# Fitting a helical minibinder to a polyketide cyclase/dehydrase

A protein surface that mixes exposed hydrophobic side chains with charged ones poses a double problem. A binder has to cover the greasy parts closely, yet any polar group it takes out of water needs a new partner. The site considered here, on a polyketide cyclase/dehydrase from Micromonosporaceae, presents tryptophans, a methionine and an isoleucine along with a histidine, glutamates and arginines. Nothing here has been measured at the bench: the structures and all effects on binding are a model's predictions.

Target sequence: MTELLTLRGVVEAPPDQVAAVLLDVRPGGRSPFATEGSIEESDGDEFVVVRDGSRITVTVDRAARSVTQQGEWWYRGVTAVEPDPRGAQVVHRIYNVAPGHGWAVRMISRGPLRAAPAAFATHLEQLSRALGAVAWVEDD

Starting binder sequence: SLNMTPKERVQYDADRIEAARLHEEFLTLLAQLIREGKITRKQIEDHFANYVRRKRGLPPEQSVALLRELIAKLRQ

This is the structural model for those sequences.
């Protein structure tokens, strides 16, 4: 498993309050990080969302304050809420979990990786509005 | 797809598993062909891009059929 990208943001709200919104990831939920689509299978905090023939397995870990979105091949996205002196830090990591074919993954992942920073900034702004709290993307 | 009978669901899941196996076989074949000098890097990229484009939105049964077609053409 190889980490391809890490994005970080700050939200000026307590971690549990941020997680309450961020972890509400069912279609129609409050989370900006929710996966669009129809729920195919559900077991509370683990479910499958289907859109356009693609299946994403979504796993909510309430103790870790994290959501994992797992594609059928290479993609794993993990979004977590961590404590921070300014409130909370939202950390989004993208991994390659494919056992091989790095050449193919490098091709297919270019678009998603290029789009991810702007999408993350948009999702943080949506989270800020839902919480009524200031949020911003951290540069590294 | 959300209104599948139990029998249709079993076939759907079997086709998902087979499509994943054929996906791996397709990528392995492309890697073999470039290693053998039979295709160029540009040709690999074109074959993979064609697969990605045509696979988009396909249910598993049609993904299986597509991959079988593409693999057979590469082996000609």

The 76-residue binder meets the target mainly through two helices. Each mutant is made from the running best, initially the starting design, and compared with it. Swap positions always refer to the binder.

## Around the target's tryptophans

The first mutant swaps L to Y at position 27, in helix 1, where the leucine nestles among the target's W73, H101, W103 and A104. This is expected to reduce affinity sharply. The model finds no reliable placement for the binder, so there are no new contacts to interpret. Plausibly, a long ring tipped with a hydroxyl is hard to bury here.

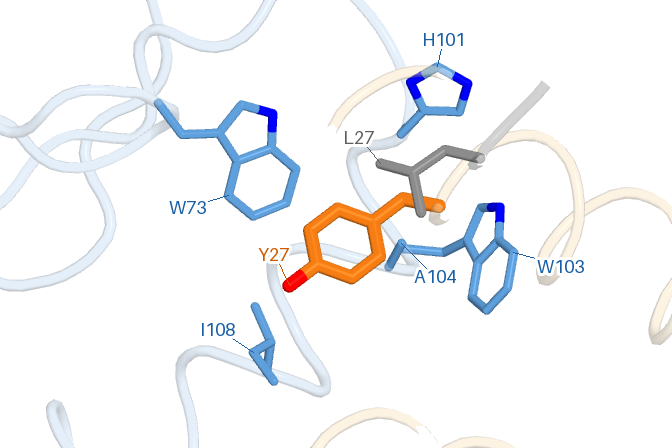
The L to Y swap at position 27 beside target W73, H101, W103, A104 and I108, with the old side chain gray, the new one orange and target residues blue. Dashes in these pictures mark polar contacts in a single prediction; the text goes by what most predictions agree on, which may be fewer bonds.

In helix 2, the binder's E45 rests against the target's M107. Swapping E to W at position 45 leaves predicted affinity about the same, and the swap is not kept. The tryptophan touches that same methionine, while the binder's R9 and Y12 pick up contacts with target E41 and E40, respectively. The larger side chain finds no additional partner, which may be why it adds nothing.

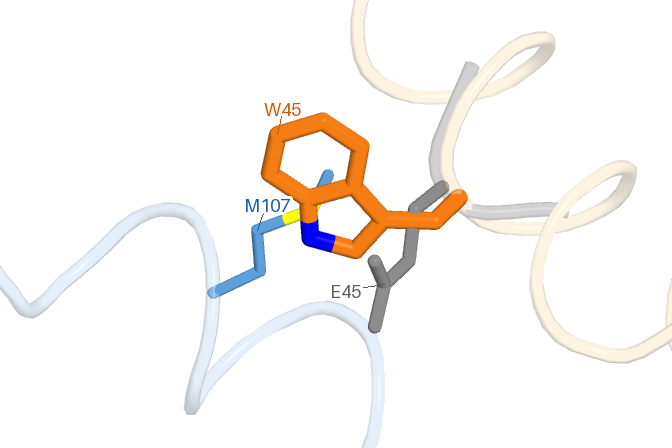
The E to W swap at position 45, with target M107.

Next comes L to H at position 27, replacing the leucine that sits between the target's tryptophans, H101 and A104. The mutant comes out far behind in the prediction, with no dependable bound arrangement. Histidine is smaller than tyrosine, so polarity looks a likelier shared problem than bulk alone.

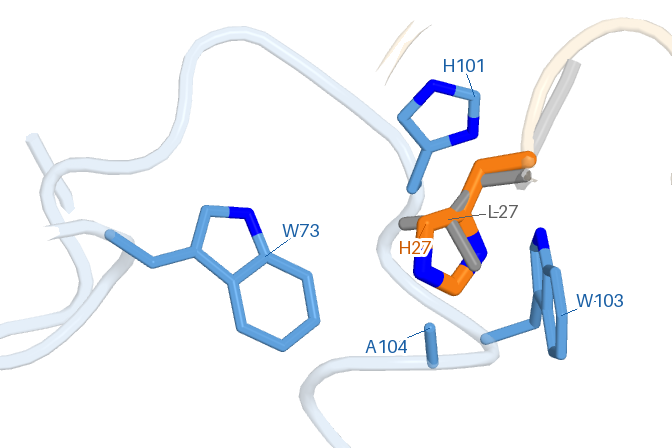
The L to H swap at position 27, overlaid on the earlier design's pose, with target W73, H101, W103 and A104.

A double mutant combines L to H at position 27 with I to V at position 44, in helix 2. Both original residues touch the target's W103. A large drop in affinity is predicted, and the docking is again uncertain. The histidine causes such a drop by itself, so little can be learned about the valine.

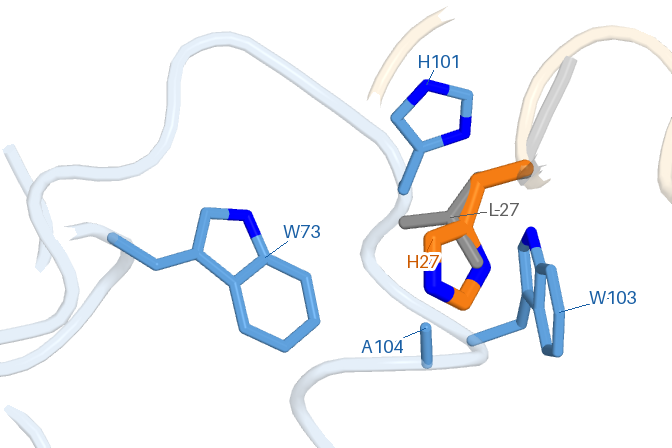
The double mutant's L to H swap at position 27, overlaid on the earlier pose, with target W73, H101, W103 and A104.

Another pairing takes L to Y at position 27 and L to V at position 30, altering two leucines a helical turn apart that share target W103. It also falls far behind in the prediction and lacks a trustworthy pose. Trimming this neighbor apparently does not make tyrosine acceptable.

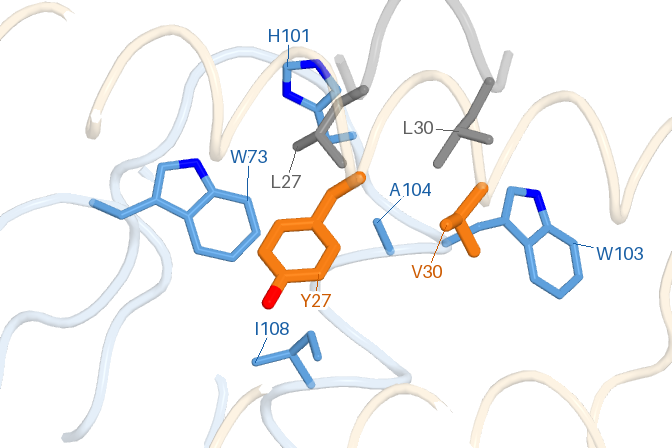
The swaps L to Y at position 27 and L to V at position 30, with target W73, H101, W103, A104 and I108.

A turn before position 27, the binder's H23 leans on the target's W73. The swap H to Y at position 23 is expected to reduce affinity greatly, leaving the starting design as the running best. No convincing complex emerges. The longer ring may not fit beside the tryptophan, though there are no contacts to confirm this.

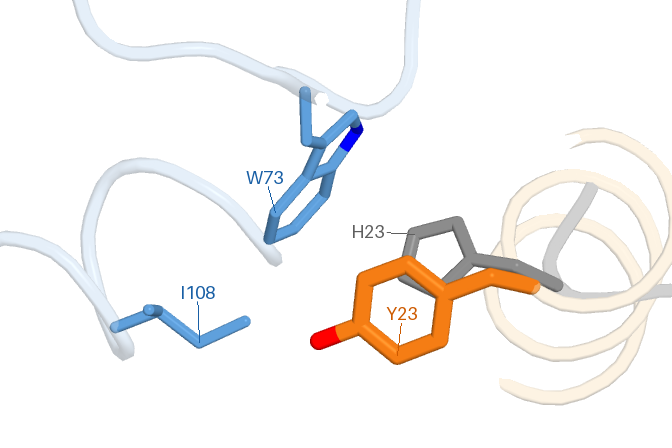
The H to Y swap at position 23, with target W73 and I108.

## The target's H101 and the helix beside it

The binder's E24, in helix 1, forms a hydrogen bond with H101 in a target loop. With E to D at position 24, the mutant comes out ahead in the prediction and becomes the running best. Aspartate keeps the bond and the charge on a side chain one carbon shorter, so it may give up less freedom on binding. Elsewhere, target E40 gains a hydrogen bond to the binder's Y12 and loses its salt bridge to the binder's R9, so the cause need not be wholly local.

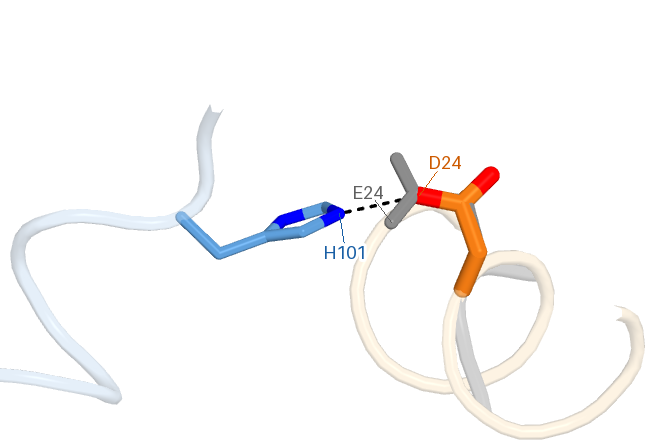
The E to D swap at position 24, with target H101.

Two swaps in helix 2 follow together: I to M at position 44 and A to T at position 49. The isoleucine lies against target W103, while the alanine only grazes target M107. The pair is expected to enhance affinity, and both are carried forward. The new residues have the same partners as the old, so the contacts do not explain the gain. Flexible methionine might settle better against the tryptophan, but neither swap is tested alone.

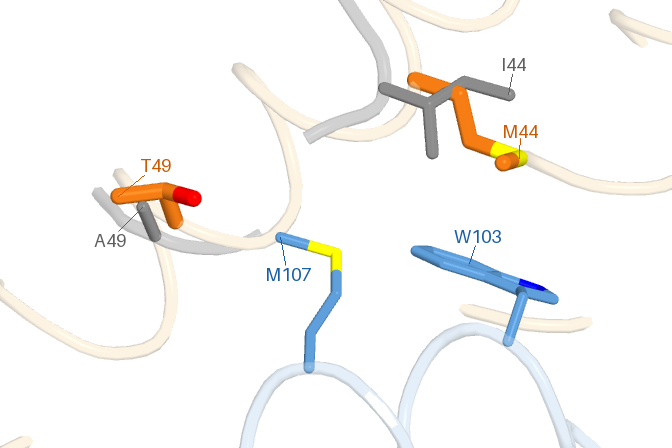
The swaps I to M at position 44 and A to T at position 49, with target W103 and M107.

The swap D to S at position 24 replaces the aspartate that now bonds to target H101. Predicted affinity falls, and aspartate stays. Serine still makes the hydrogen bond, although the binder's Y12 loses its packing against target E40. Since all three residues tried here reach the histidine, a short, charged partner may simply suit it best.

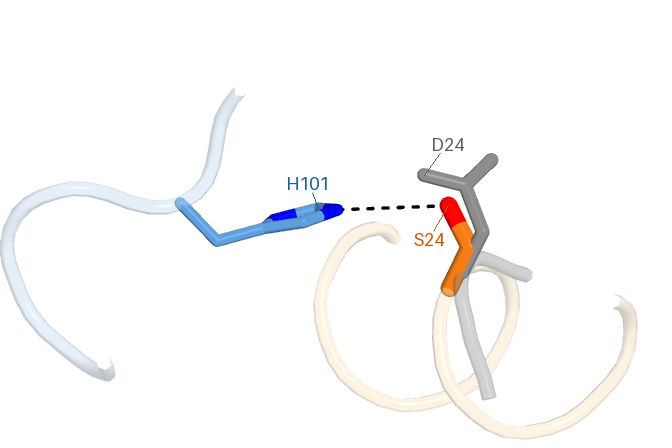
The D to S swap at position 24, with target H101.

## The charged patch and the hydrophobic face

The next mutant carries R to N at position 16 and F to I at position 48. In helix 1, the arginine forms a salt bridge with target E72 and lies along target R55 despite their like charges. In helix 2, the phenylalanine spans target W73, W103, A104, M107 and I108. Together the swaps are expected to reduce affinity severely, and they are dropped. Asparagine scarcely reaches either former partner, and isoleucine retains only target W103 and I108. Nearby packing shifts too, with the binder's L30 and V52 losing contacts as its A31 and M44 gain them. Either swap could account for the decline.

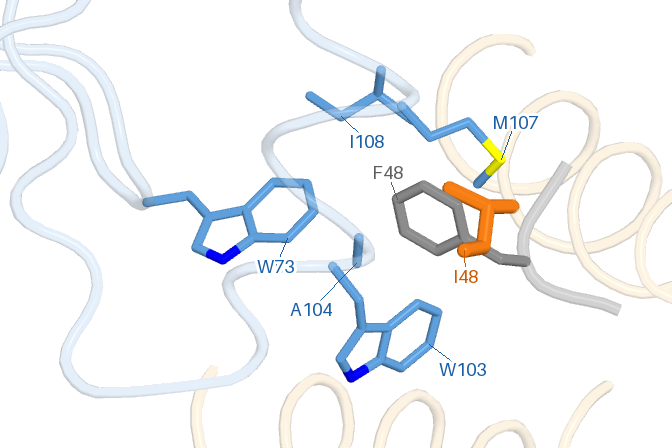
The F to I swap at position 48, with target W73, W103, A104, M107 and I108.

A single swap, R to E at position 16, reverses the charge beside target R55 and E72. This mutant lands far behind the running best in the prediction. Glutamate makes a salt bridge with target R55 but now sits near the negative charge of target E72. The exchange is evidently uneven, perhaps because this region, which also includes target E40 and E41, is acidic on balance.

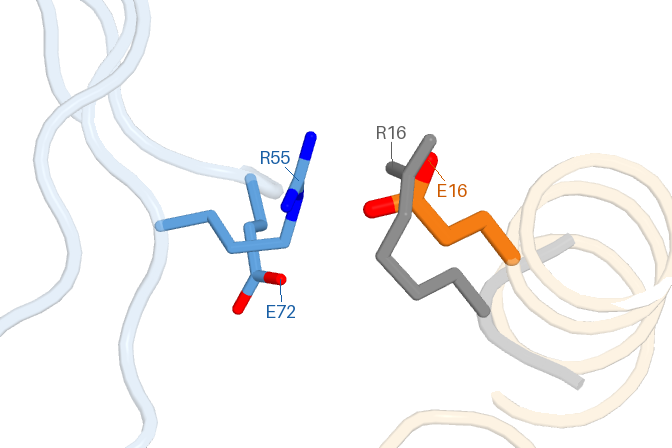
The R to E swap at position 16, with target R55 and E72.

Swapping L to G at position 30 removes a side chain that covers part of target W103. The change is expected to reduce affinity and is set aside. Glycine makes no lasting contact, and the binder's F48 also parts from that tryptophan, although its E45 now touches it. Lost packing and glycine's tendency to loosen helices are both reasonable explanations.

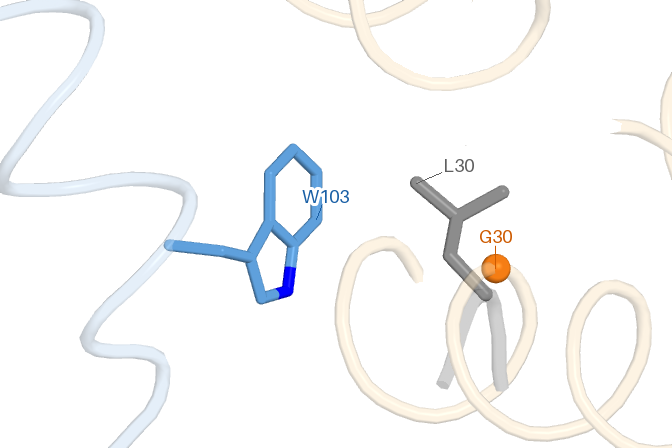
The L to G swap at position 30, with target W103.

In the running best, R9 near the start of helix 1 forms salt bridges with E40 and E41 on a target strand, and also lies near target R55. The swap R to L at position 9 brings a steep fall in predicted affinity and is not retained. Leucine has no consistent contact with the target. Pairing with the glutamates seems to be worth much more than relief from the neighboring positive charge.

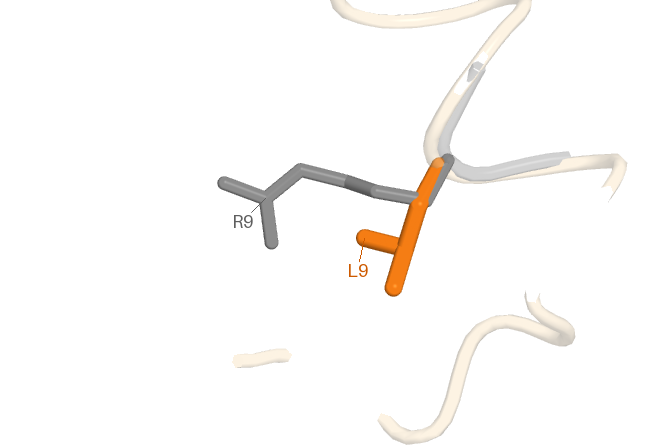
The R to L swap at position 9, with the old binder overlaid on the new pose and no target residue near enough to draw.

The binder's A31, farther along helix 1, has no regular partner on the target. With A to E at position 31, the mutant comes out ahead in the prediction and takes over as the running best. The glutamate forms hydrogen bonds with target H101 and W103 and also lies against the tryptophan. Both rings carry nitrogens that can donate hydrogen bonds, so a carboxylate probably suits this polar edge of the hydrophobic face.

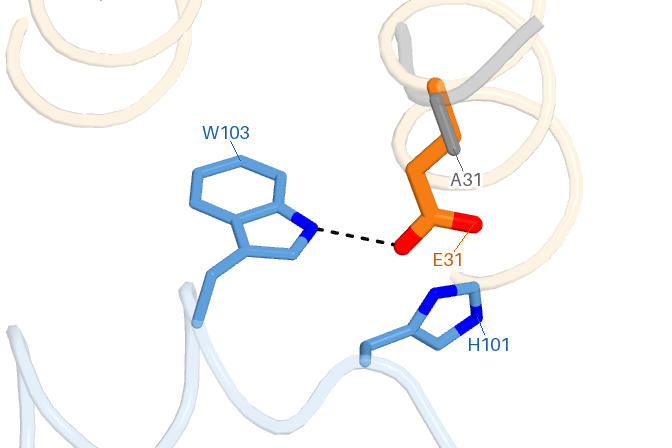
The A to E swap at position 31, with target H101 and W103.

The swaps R to K at position 16 and F to V at position 48 again alter the arginine beside target R55 and E72 and the phenylalanine spanning the hydrophobic face. Affinity is expected to drop heavily, so neither is kept. Lysine preserves the arginine's contacts, whereas valine reaches only target W103 and M107. The binder's H23 gains a hydrogen bond to target W73, and its Y12 loses one to target E40. The missing ring is the likelier cause, though no mutant isolates it.

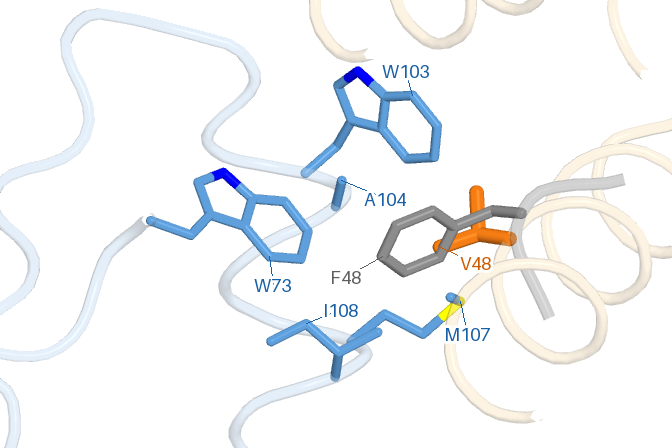
The F to V swap at position 48, with target W73, W103, A104, M107 and I108.

## Along helix 1 and the amino terminus

Another mutant joins R to V at position 16 with L to F at position 27, replacing the partner of target E72 and the leucine between the target's tryptophans. It comes out behind in the prediction and is not adopted. Valine still touches target R55 but cannot form the salt bridge, while phenylalanine keeps all the leucine's partners. The binder's Y12 and E31 add packing against target R55 and H101, respectively. The decline cannot be assigned to either swap, but position 27 can apparently house a ring in this background, which suggests that polarity counts against tyrosine and histidine.

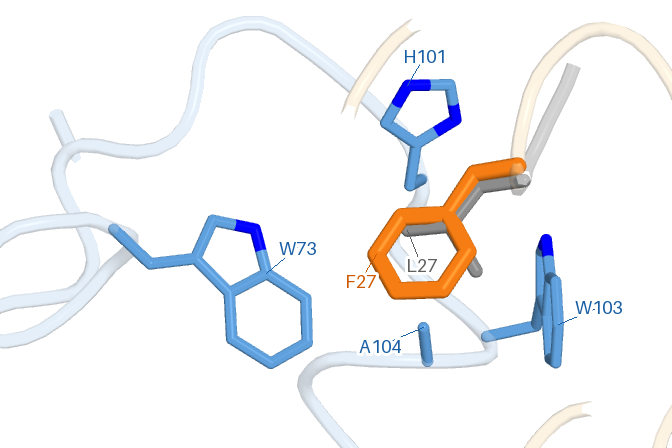
The L to F swap at position 27, with target W73, H101, W103 and A104.

The swap H to Y at position 23 recurs on the current running best, where the histidine still meets target W73. Once more a large loss of affinity is predicted, and the model cannot settle on a complex. The swaps accumulated elsewhere do not appear to make this position more tolerant of tyrosine.

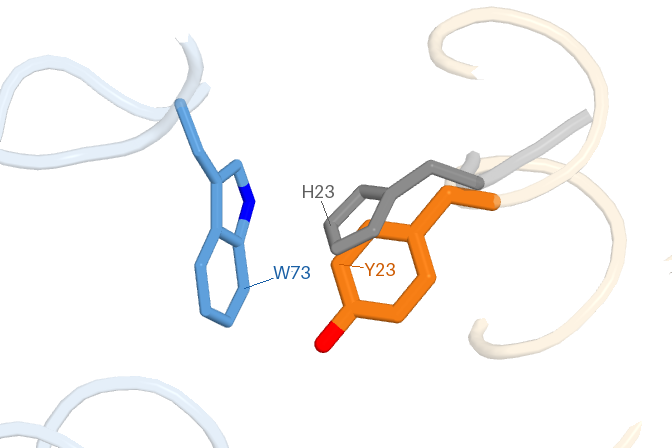
The H to Y swap at position 23, with target W73.

At the binder's amino terminus, S to K at position 1 replaces a loop serine that just brushes target E40. Predicted affinity is essentially unchanged, and the serine stays. Lysine finds no stable partner, probably because a mobile chain end does little to hold a charge in place.

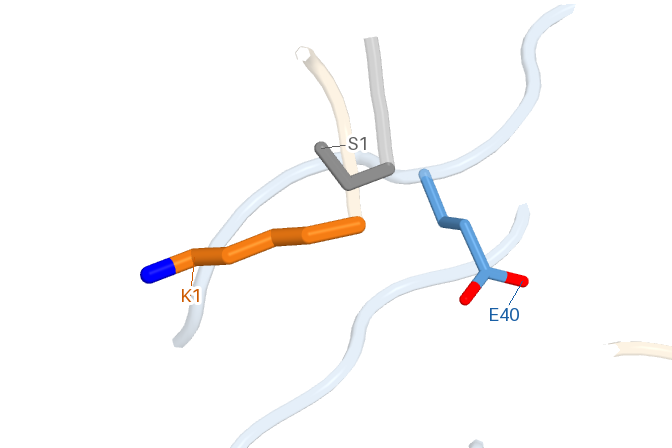
The S to K swap at position 1, with target E40.

A mutant with R to K at position 9 and H to V at position 23 changes the arginine bridging target E40 and E41 and the histidine against target W73. The combination is expected to reduce affinity, so the running best stands. Lysine pairs only with target E40, and valine makes no persistent contact. The binder's Y12 also loses its hydrogen bond to target E40, and its V52 separates from target I108. Both swaps remove interactions, so both may contribute.

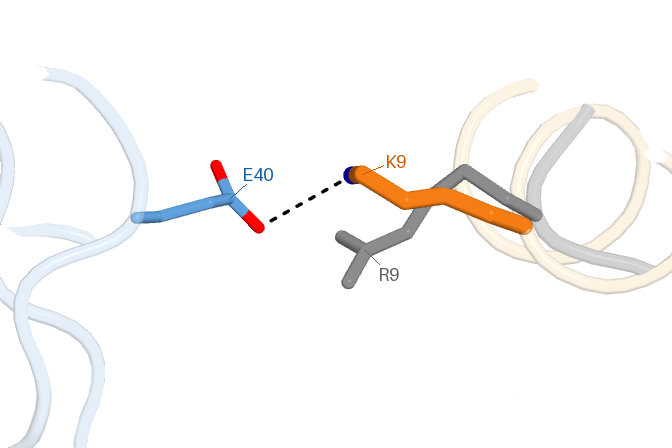
The R to K swap at position 9, with the old binder overlaid on the new pose and target E40 drawn.

## The whole interface

The best design overall carries E to D at position 24, A to E at position 31, I to M at position 44 and A to T at position 49. It comes out far ahead of the starting design in the prediction, and its interface is modelled with confidence.

Final binder sequence: SLNMTPKERVQYDADRIEAARLHDEFLTLLEQLIREGKITRKQMEDHFTNYVRRKRGLPPEQSVALLRELIAKLRQ

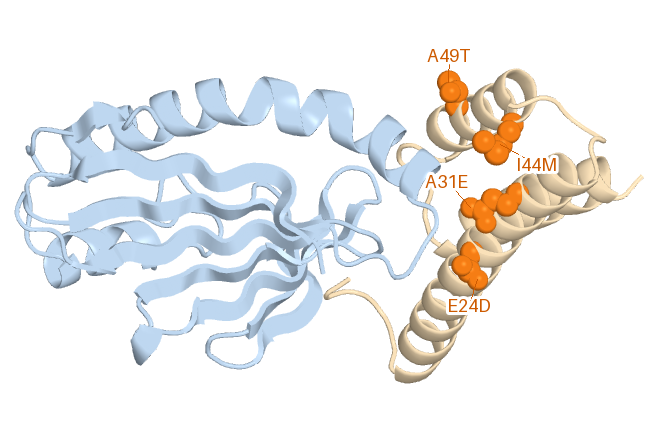
The final complex, with the target pale blue, the binder pale orange and the side chains that differ from the start as orange spheres.

Against this target, the predictions favor a nonpolar center over the tryptophans: leucine at binder positions 27 and 30 and, judging from double mutants, a broad phenylalanine at 48. Methionine at 44 and threonine at 49 are supported only as a pair. At the rim, the favored residues are histidine at 23 against target W73, aspartate at 24 bonding to target H101, and glutamate at 31 reaching target H101 and W103. Arginines at 9 and 16 supply positive partners for target E40, E41 and E72.

The predictions argue against polar rings at 27, tyrosine at 23, serine at 24, glycine at 30, loss of the charge at 9 and its reversal at 16, and probably against smaller branched side chains at 48. Added bulk or charge that finds no new partner, as at 45 and 1, brings no expected gain in affinity.